Target, an RNA-binding protein from Eubacteriales: MSFQRGCVVRSTAGRDKGRLLAVTAVTSNGVEVCDGKERKLLRPKIKNPKHLEPTSLRVTQEELAFDSRLRRALRRLEDETASL

Starting binder, a nanobody numbered sequentially along the chain: QVQLVESGGGLVQAGGSLRLSCAASGSISGFEQLGWYRQAPGKERELVAAIILDGLPVYADSVKGRFTISRDNAKNTVYLQMNSLKPEDTAVYYCNFLESIDSPGGFYTPKYWGKGTPVTVSS

No binding was measured for anything described here; the structures and the effects of every mutation alike are computed predictions.

## Trial 1: Ile52Leu + Leu53Gly

From what the model said, Ile52Leu + Leu53Gly likely enhanced binding, by a plain margin, and the pair entered the working design. Both positions sit in CDR2. Ile52 had rested against the target's Gln61, while Leu53 only grazed that same residue. Afterwards Leu52 lay against both Gln61 and the neighboring Glu62 of the target, and Gly53 made no lasting contact. Leucine is the same size as isoleucine but branches differently, which may have let it cover more of the target's helix. The two mutations came together, so neither can be credited alone.

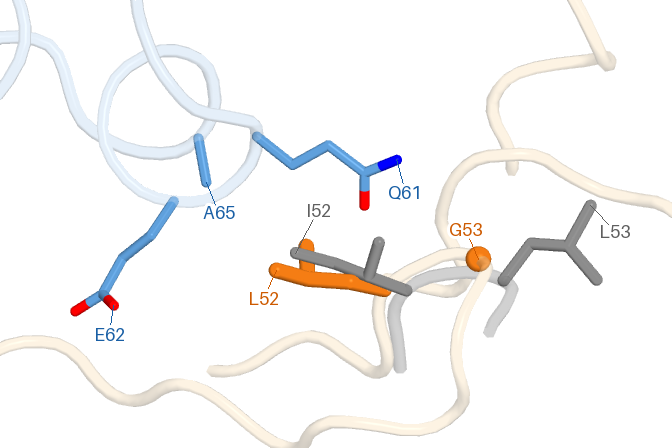
Close-up of Ile52Leu + Leu53Gly with target residues Gln61, Glu62 and Ala65; old side chains are gray, new ones orange and target residues blue. In every panel, a dashed line is a polar contact in that particular model; the text goes by what most predictions agree on, which may be fewer bonds.

## Trial 2: Gly106Gln

The model said Gly106Gln weakened the interface with the target, a plain loss, so Gly106 stayed. This CDR3 glycine had brushed the target's Val26. Gln106 brushed Val26, Thr27 and Ser28, so it touched more of the target and still came out behind. Contacts alone do not explain that. One possible reason is that a long polar side chain pays a price for leaving water, and such light contacts may not have repaid it.

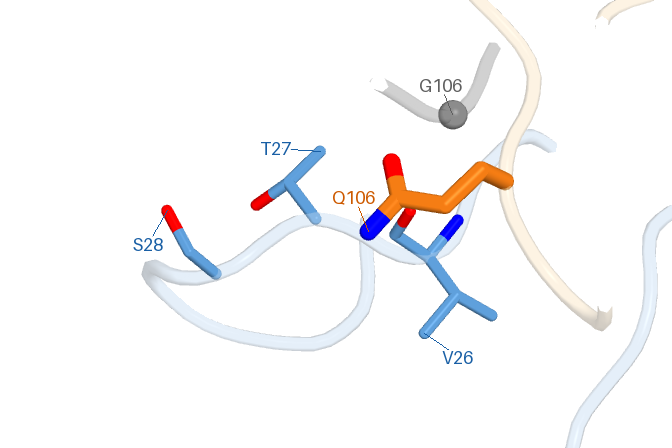
Close-up of Gly106Gln with target residues Val26, Thr27 and Ser28.

## Trial 3: Leu52Ile + Ile101Val + Gly106Leu + Tyr108Leu

Despite Leu52Ile + Ile101Val + Gly106Leu + Tyr108Leu, the interaction was predicted to be undisturbed. With no gain to keep, the working design stood. In CDR2, Ile52 kept its contact with the target's Gln61 but gave up Glu62. The other three mutations were in CDR3. Val101 grazed the target's Arg5, which Ile101 had not reached, and Leu106 grazed Thr27 where Gly106 had touched Val26. Leu108 settled against Ala25, whereas Tyr108 had only brushed Ala25 and Glu32. Small gains and losses may have cancelled, with greasy Leu108 against Ala25 making up for the contact lost at Glu62.

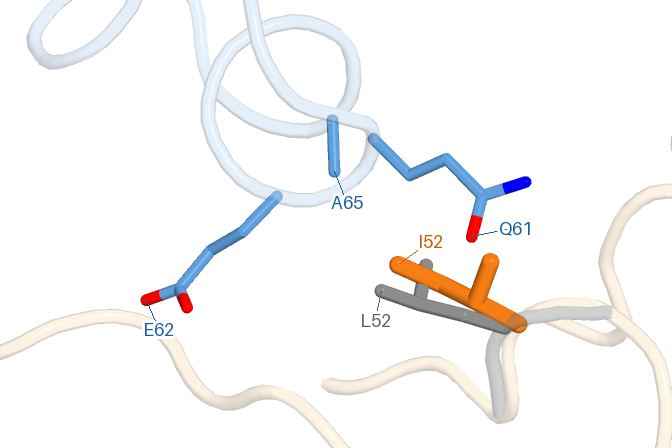
Close-up of Leu52Ile with target residues Gln61, Glu62 and Ala65.

## Trial 4: Gly53Tyr + Leu98Lys + Ile101Leu + Phe107Asn

The predicted affinity of the Gly53Tyr + Leu98Lys + Ile101Leu + Phe107Asn variant for the target decreased by a large margin, and none of the four was kept. Tyr53, in CDR2, gained only a light touch on the target's Gln61. In CDR3, Leu101 now lay against Arg5, but Lys98 lost the slight contact Leu98 had made with that arginine. Phe107 had been seated against Ala25; Asn107 merely grazed Thr27 and Glu32. Elsewhere, Leu52 lost its contact with Glu62, and Thr109 lost a hydrogen bond to Glu32. Placing a positively charged lysine near the positively charged Arg5 may have contributed, though the trial cannot separate the four mutations.

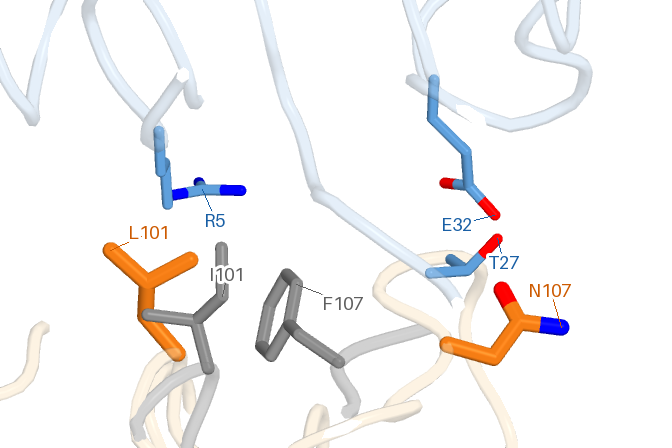
Close-up of Phe107Asn + Ile101Leu, with the previous binder laid onto the new pose and target residues Arg5, Thr27 and Glu32 drawn.

## Trial 5: Pro110Tyr

Mutant Pro110Tyr: target binding was predicted to be enhanced, by a plain margin, and Tyr110 joined the working design. Pro110, near the end of CDR3, had grazed the target's Leu42, and Tyr110 made no lasting contact at all. The changes appeared at other binder residues. Gln33 gained a hydrogen bond to the target's Arg5, the backbone of Gly53 gained one to Gln61, and Phe107 came to rest against Gln4. Against that, Thr109 lost its hydrogen bond to Glu32. Any benefit was therefore probably indirect, through the repositioned neighbors; the new side chain's own contacts do not account for it.

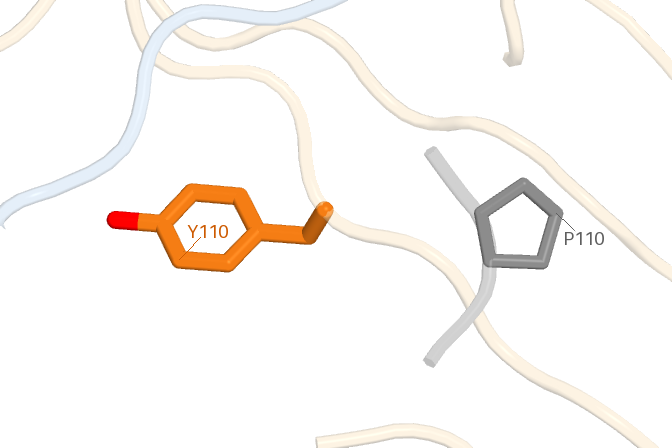
Close-up of Pro110Tyr, with the previous binder laid onto the new pose; no target residue is close enough to be drawn.

## Trial 6: Glu32Asp + Leu98Ile + Ser100Thr + Ile101Val

The effect of Glu32Asp + Leu98Ile + Ser100Thr + Ile101Val on target engagement, as predicted, was a plain improvement over the working design, and all four were carried forward. In CDR1, Glu32 had both lain against the target's Arg5 and formed a salt bridge with it; Asp32 kept the first and lost the second. In CDR3, Ile98 settled firmly against Arg5 where Leu98 had only grazed it, and Thr100 added a light touch there. Residue 101 made no lasting contact before or after. The side chain of Thr109 gained a hydrogen bond to the backbone of the target's Val26, while Gln33 lost its bond to Arg5 and Asp61 its salt bridge with Arg69. Fuller hydrophobic cover of Arg5, with an acid still beside it, may have outweighed the losses, but the credit belongs to the set.

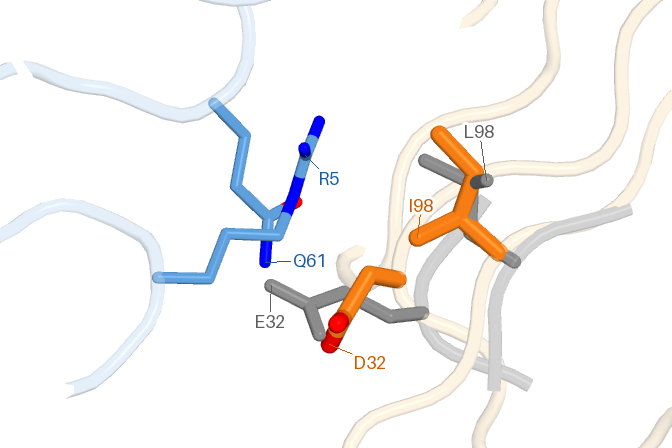
Close-up of Glu32Asp + Leu98Ile with target residues Arg5 and Gln61.

## Trial 7: Asp32Tyr + Ile98Leu + Thr109Leu + Lys111Leu

From what the model said, Asp32Tyr + Ile98Leu + Thr109Leu + Lys111Leu likely diminished binding, a plain loss, and the working design was left alone. Tyr32, in CDR1, looked busy: it contacted the target's Arg5 and Gln61 and hydrogen-bonded to both. The CDR3 changes cost more. Leu98 slipped back to grazing Arg5. Leu109 lay against Arg5, Thr24 and Ala25 but lost both of Thr109's hydrogen bonds with Val26, one from the side chain and one between backbones. Leu111 grazed Leu42 in place of Lys111's salt bridge with Glu32. Phe107 and Asp61 picked up new contacts, while Gly53 lost its backbone bond to Gln61. Uncharged leucine cannot pair with Glu32, which probably accounts for part of the loss.

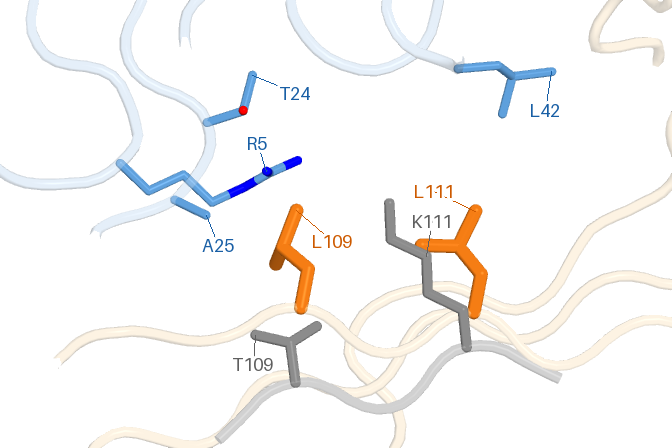
Close-up of Thr109Leu + Lys111Leu, with the previous binder laid onto the new pose and target residues Arg5, Thr24, Ala25 and Leu42 drawn.

## Trial 8: Val58Ile

The model said Val58Ile left the interface with the target intact, so Val58 remained in the working design. At this CDR2 position, valine had rested against the target's Glu62 and Phe66, and isoleucine rested against the same two residues. The side chains differ by a single carbon and are equally greasy, which fits the lack of any predicted difference.

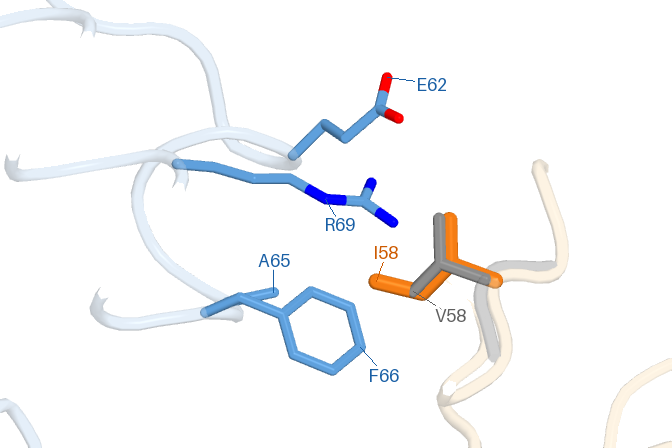
Close-up of Val58Ile with target residues Glu62, Ala65, Phe66 and Arg69.

## Trial 9: Gly53His + Lys111His

Due to Gly53His + Lys111His, the interaction was predicted to be badly undermined, and both mutations were dropped. In CDR2, the backbone of Gly53 had hydrogen-bonded to the target's Gln61; His53 lost that bond and found no lasting contact. In CDR3, Lys111 had formed a salt bridge with Glu32, and His111 made none. Framework residue Glu44 also lost a salt bridge with Arg43, though Asp61 gained one with Arg69. Histidine is shorter than lysine and mostly neutral at ordinary pH, so it was probably a poor partner for Glu32. How much of the drop came from position 53 cannot be told.

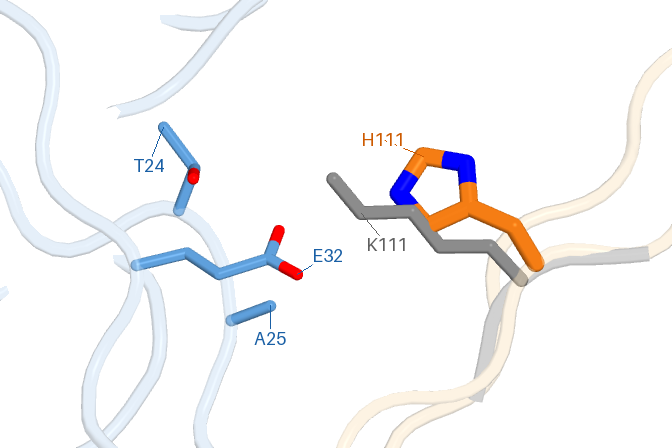
Close-up of Lys111His with target residues Thr24, Ala25 and Glu32.

## Trial 10: Gly53Lys + Leu56Met + Phe107Leu + Thr109Pro

The Gly53Lys + Leu56Met + Phe107Leu + Thr109Pro variant's predicted affinity for the target decreased by a large margin, and the working design did not change. The two CDR2 mutations looked harmless on contacts: Lys53 kept the backbone hydrogen bond to the target's Gln61, and Met56 lay against Glu62, which Leu56 had only brushed. In CDR3, Leu107 merely grazed Gln4 and Val26, where Phe107 had been seated against Gln4. Pro109 still rested against Ala25 but lost both hydrogen bonds with Val26. Proline's side chain has no polar group to replace threonine's, a likely part of the loss, though four mutations moved at once.

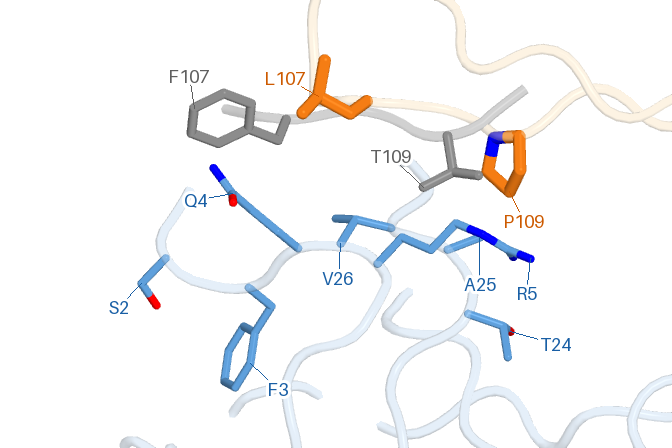
Close-up of Thr109Pro + Phe107Leu with target residues Ser2, Phe3, Gln4, Arg5, Thr24, Ala25 and Val26.

## Trial 11: Asp32Glu + Leu52Tyr + Ile98Tyr + Phe107Ile

Mutant Asp32Glu + Leu52Tyr + Ile98Tyr + Phe107Ile: target binding was predicted to be greatly diminished, and nothing was kept. Glu32, in CDR1, only grazed the target's Arg5 and Gln61, whereas Asp32 had lain against Arg5. In CDR2, the side chain of Tyr52 hydrogen-bonded to the backbone of Gln61 but lost contact with Glu62. In CDR3, Tyr98 still covered Arg5, while Ile107 gave up Gln4 for a light touch on Val26. Gln33, Ala60 and Asp61 all gained contacts, yet Gly53 lost its backbone bond to Gln61 and Glu44 its salt bridge with Arg43. The much larger tyrosine at 52 may have disturbed its surroundings in CDR2, but the trial does not isolate it.

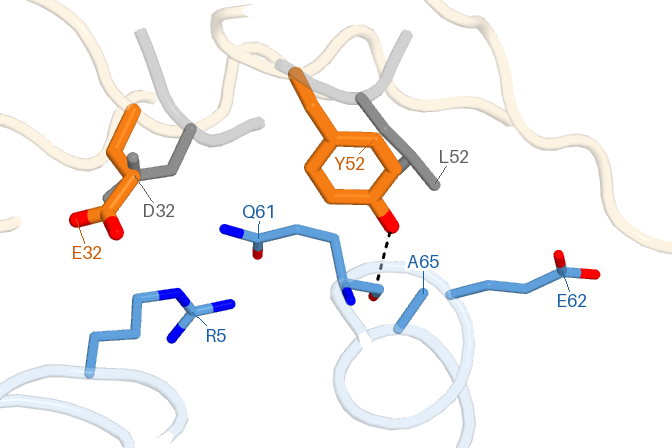
Close-up of Leu52Tyr + Asp32Glu with target residues Arg5, Gln61, Glu62 and Ala65.

## Trial 12: Gly30Asn + Gln33Met + Leu56Lys + Phe107Pro

The effect of Gly30Asn + Gln33Met + Leu56Lys + Phe107Pro on target engagement, as predicted, was comparable to the working design, which therefore stayed as it was. In CDR1, residue 30 touched nothing lasting before or after, and Met33 still grazed the target's Arg5 and Ala65 but no longer Leu64. In CDR2, Lys56 lost the light touch on Glu62. In CDR3, Pro107 grazed Val26 instead of resting against Gln4, and nearby Tyr108 moved against Ser28. Most of what was lost was slight, and the new contact from the large aromatic Tyr108 may have made up for Phe107.

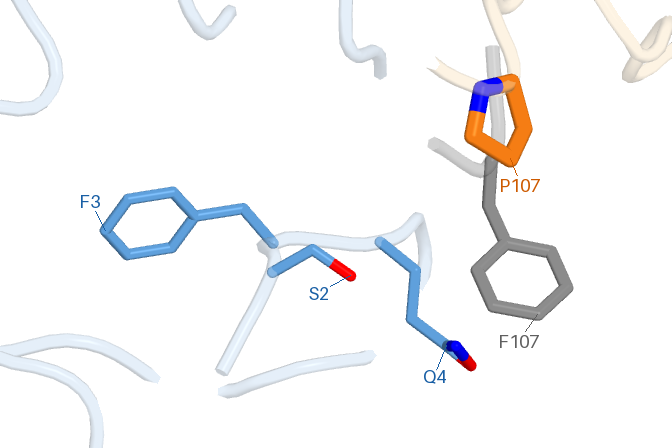
Close-up of Phe107Pro with target residues Ser2, Phe3 and Gln4.

## Trial 13: Leu56Asn

From what the model said, Leu56Asn likely had no effect on binding, and Leu56 was retained. This CDR2 leucine had only brushed the target's Glu62, and the shorter, polar Asn56 made no lasting contact. Next door, the backbone of Asp54 gained a hydrogen bond to Gln61. Leucine had contributed so little here that its removal probably cost little.

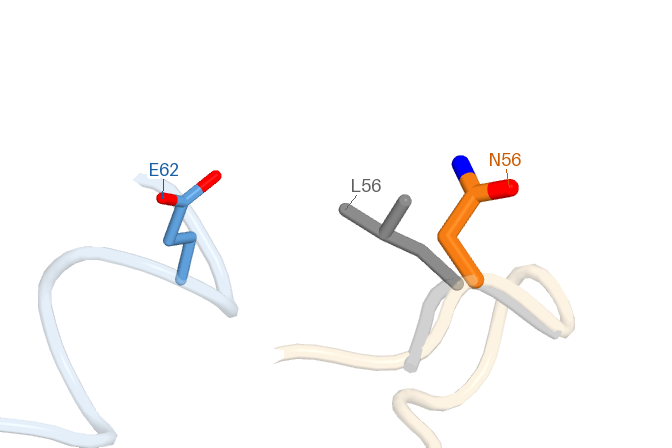
Close-up of Leu56Asn with target residue Glu62.

## Trial 14: Asp32Ile + Gly53Glu + Tyr59Arg + Ile98Val

The model said Asp32Ile + Gly53Glu + Tyr59Arg + Ile98Val greatly weakened the interface with the target, and all four were set aside. Ile32, in CDR1, only grazed the target's Arg5 and Gln61. In CDR2, Glu53 kept the backbone hydrogen bond to Gln61 and added another to it, and the backbone of Arg59 bonded to Arg69, where Tyr59 had brushed Phe66 and Arg69. In CDR3, Val98 lost Ile98's hold on Arg5. Ala60 and Asp61 gained contacts with Phe66 and Arg69. Charge offers a plausible reason: an acid was removed beside Arg5, and a positive side chain was introduced near Arg69.

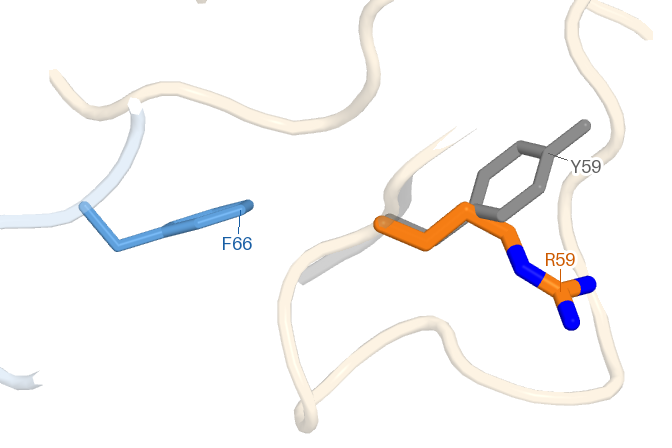
Close-up of Tyr59Arg with target residue Phe66.

## Trial 15: Asp32Tyr + Gly53Asn + Asp54Leu + Thr109Trp

Due to Asp32Tyr + Gly53Asn + Asp54Leu + Thr109Trp, the interaction was predicted to be severely undermined, and the working design was kept. Tyr32, in CDR1, lay against the target's Arg5 and hydrogen-bonded to it. In CDR2, Asn53 preserved the backbone bond to Gln61, while Leu54 lost a light touch on the same residue. In CDR3, Trp109 covered Arg5 and Ala25 but lost both hydrogen bonds with Val26. Ile98 came away from Arg5 and Phe107 from Gln4, although Asp61 gained a salt bridge with Arg69. Tryptophan is far bulkier than threonine and may have crowded its CDR3 neighbors out of place.

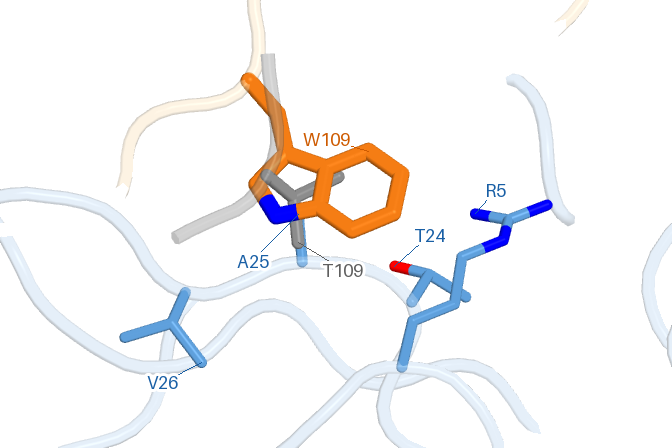
Close-up of Thr109Trp with target residues Arg5, Thr24, Ala25 and Val26.

## Trial 16: Phe107Ser + Thr109Ile

The Phe107Ser + Thr109Ile variant's predicted affinity for the target decreased by a large margin, so both CDR3 residues stayed as they were. Ser107 lost Phe107's contact with the target's Gln4 but formed a backbone-to-backbone hydrogen bond with Val26. Ile109 lay against Arg5 and Ala25, without either of Thr109's bonds to Val26. Ile98 lost its contact with Arg5 and Lys111 its salt bridge with Glu32, while Asp61 gained one with Arg69. Isoleucine is close to threonine in shape but has no hydroxyl, so the lost polar contact probably mattered, though Phe107Ser may have contributed.

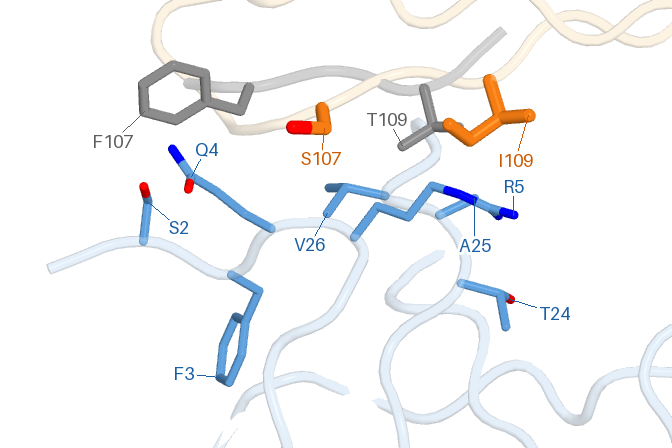
Close-up of Thr109Ile + Phe107Ser with target residues Ser2, Phe3, Gln4, Arg5, Thr24, Ala25 and Val26.

## Trial 17: Leu56Arg

Mutant Leu56Arg: target binding was predicted to be preserved, with no gain to carry forward. Arg56, in CDR2, formed a salt bridge with the target's Glu62, which Leu56 had merely brushed, and the backbone of Asp54 gained a hydrogen bond to Gln61. A new charge pair might have been expected to help. Perhaps the cost of drawing both charges out of water offset it.

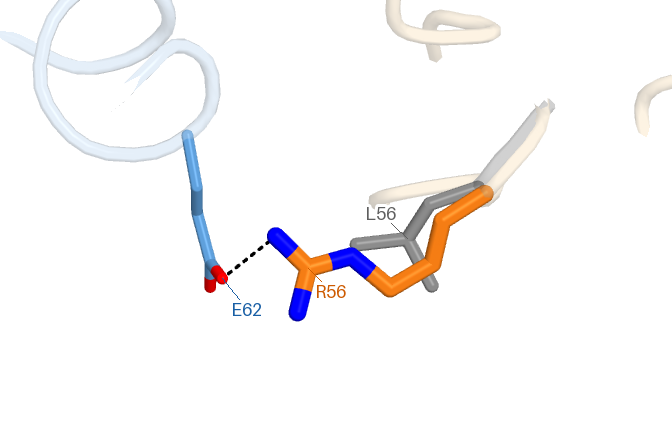
Close-up of Leu56Arg with target residue Glu62.

## The final design

The overall best was the working design as it stood after trial 6, predicted to be a large improvement on the starting binder. It carried Glu32Asp, Ile52Leu, Leu53Gly, Leu98Ile, Ser100Thr, Ile101Val and Pro110Tyr: QVQLVESGGGLVQAGGSLRLSCAASGSISGFDQLGWYRQAPGKERELVAAILGDGLPVYADSVKGRFTISRDNAKNTVYLQMNSLKPEDTAVYYCNFIETVDSPGGFYTYKYWGKGTPVTVSS

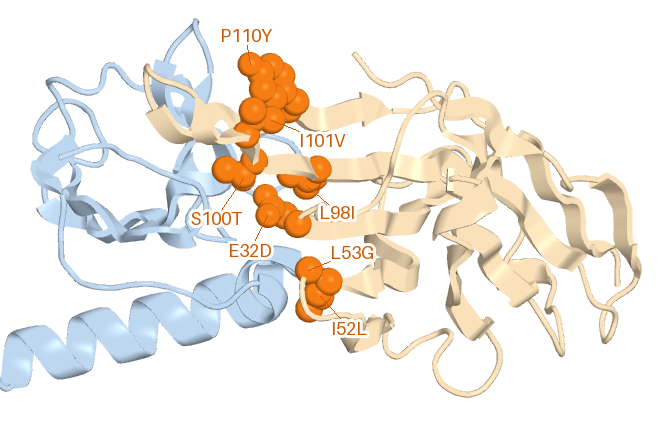
The whole final complex, with the target in pale blue, the binder in pale orange, and the side chains that differ from the start as orange spheres.

## What this target wants from a binder

The predictions favored a small polar residue, threonine, at 109, where it bonded to Val26 and rested against Ala25. Leucine, proline, tryptophan and isoleucine all appeared in losing sets, though never alone. They also favored a long positive side chain at 111 to pair with Glu32; leucine and histidine both came in losing sets.

Around Arg5, the best design used a short acid at 32 and isoleucine at 98. Lysine at 98 looked particularly unpromising on charge, but no substitution at either position was tested alone.

On the helix bearing Gln61 and Glu62, a medium-sized greasy residue suited 52, with leucine and isoleucine hard to separate. Glycine at 53 was the safest choice: every larger residue tried after it fell in a badly losing set, even when the backbone bond to Gln61 survived. Valine and isoleucine served equally at 58, and 56 tolerated asparagine or arginine without reward.

Tyrosine was favored over proline at 110, and glutamine was best avoided at 106. Position 107 remained unsettled, since proline there sat in a neutral set while asparagine, leucine, isoleucine and serine sat in losing ones.

The framework contacts were never tested by mutation: Tyr37, Arg45 and Trp113 against Leu42, Leu47 against Ala65 and Phe66, and Glu44 with Lys40 and Arg43. Keeping them is the cautious choice. Finally, extra contacts alone were a poor guide. The salt bridge between the binder's Asp61 and the target's Arg69 appeared in many losing variants and was absent from the best design.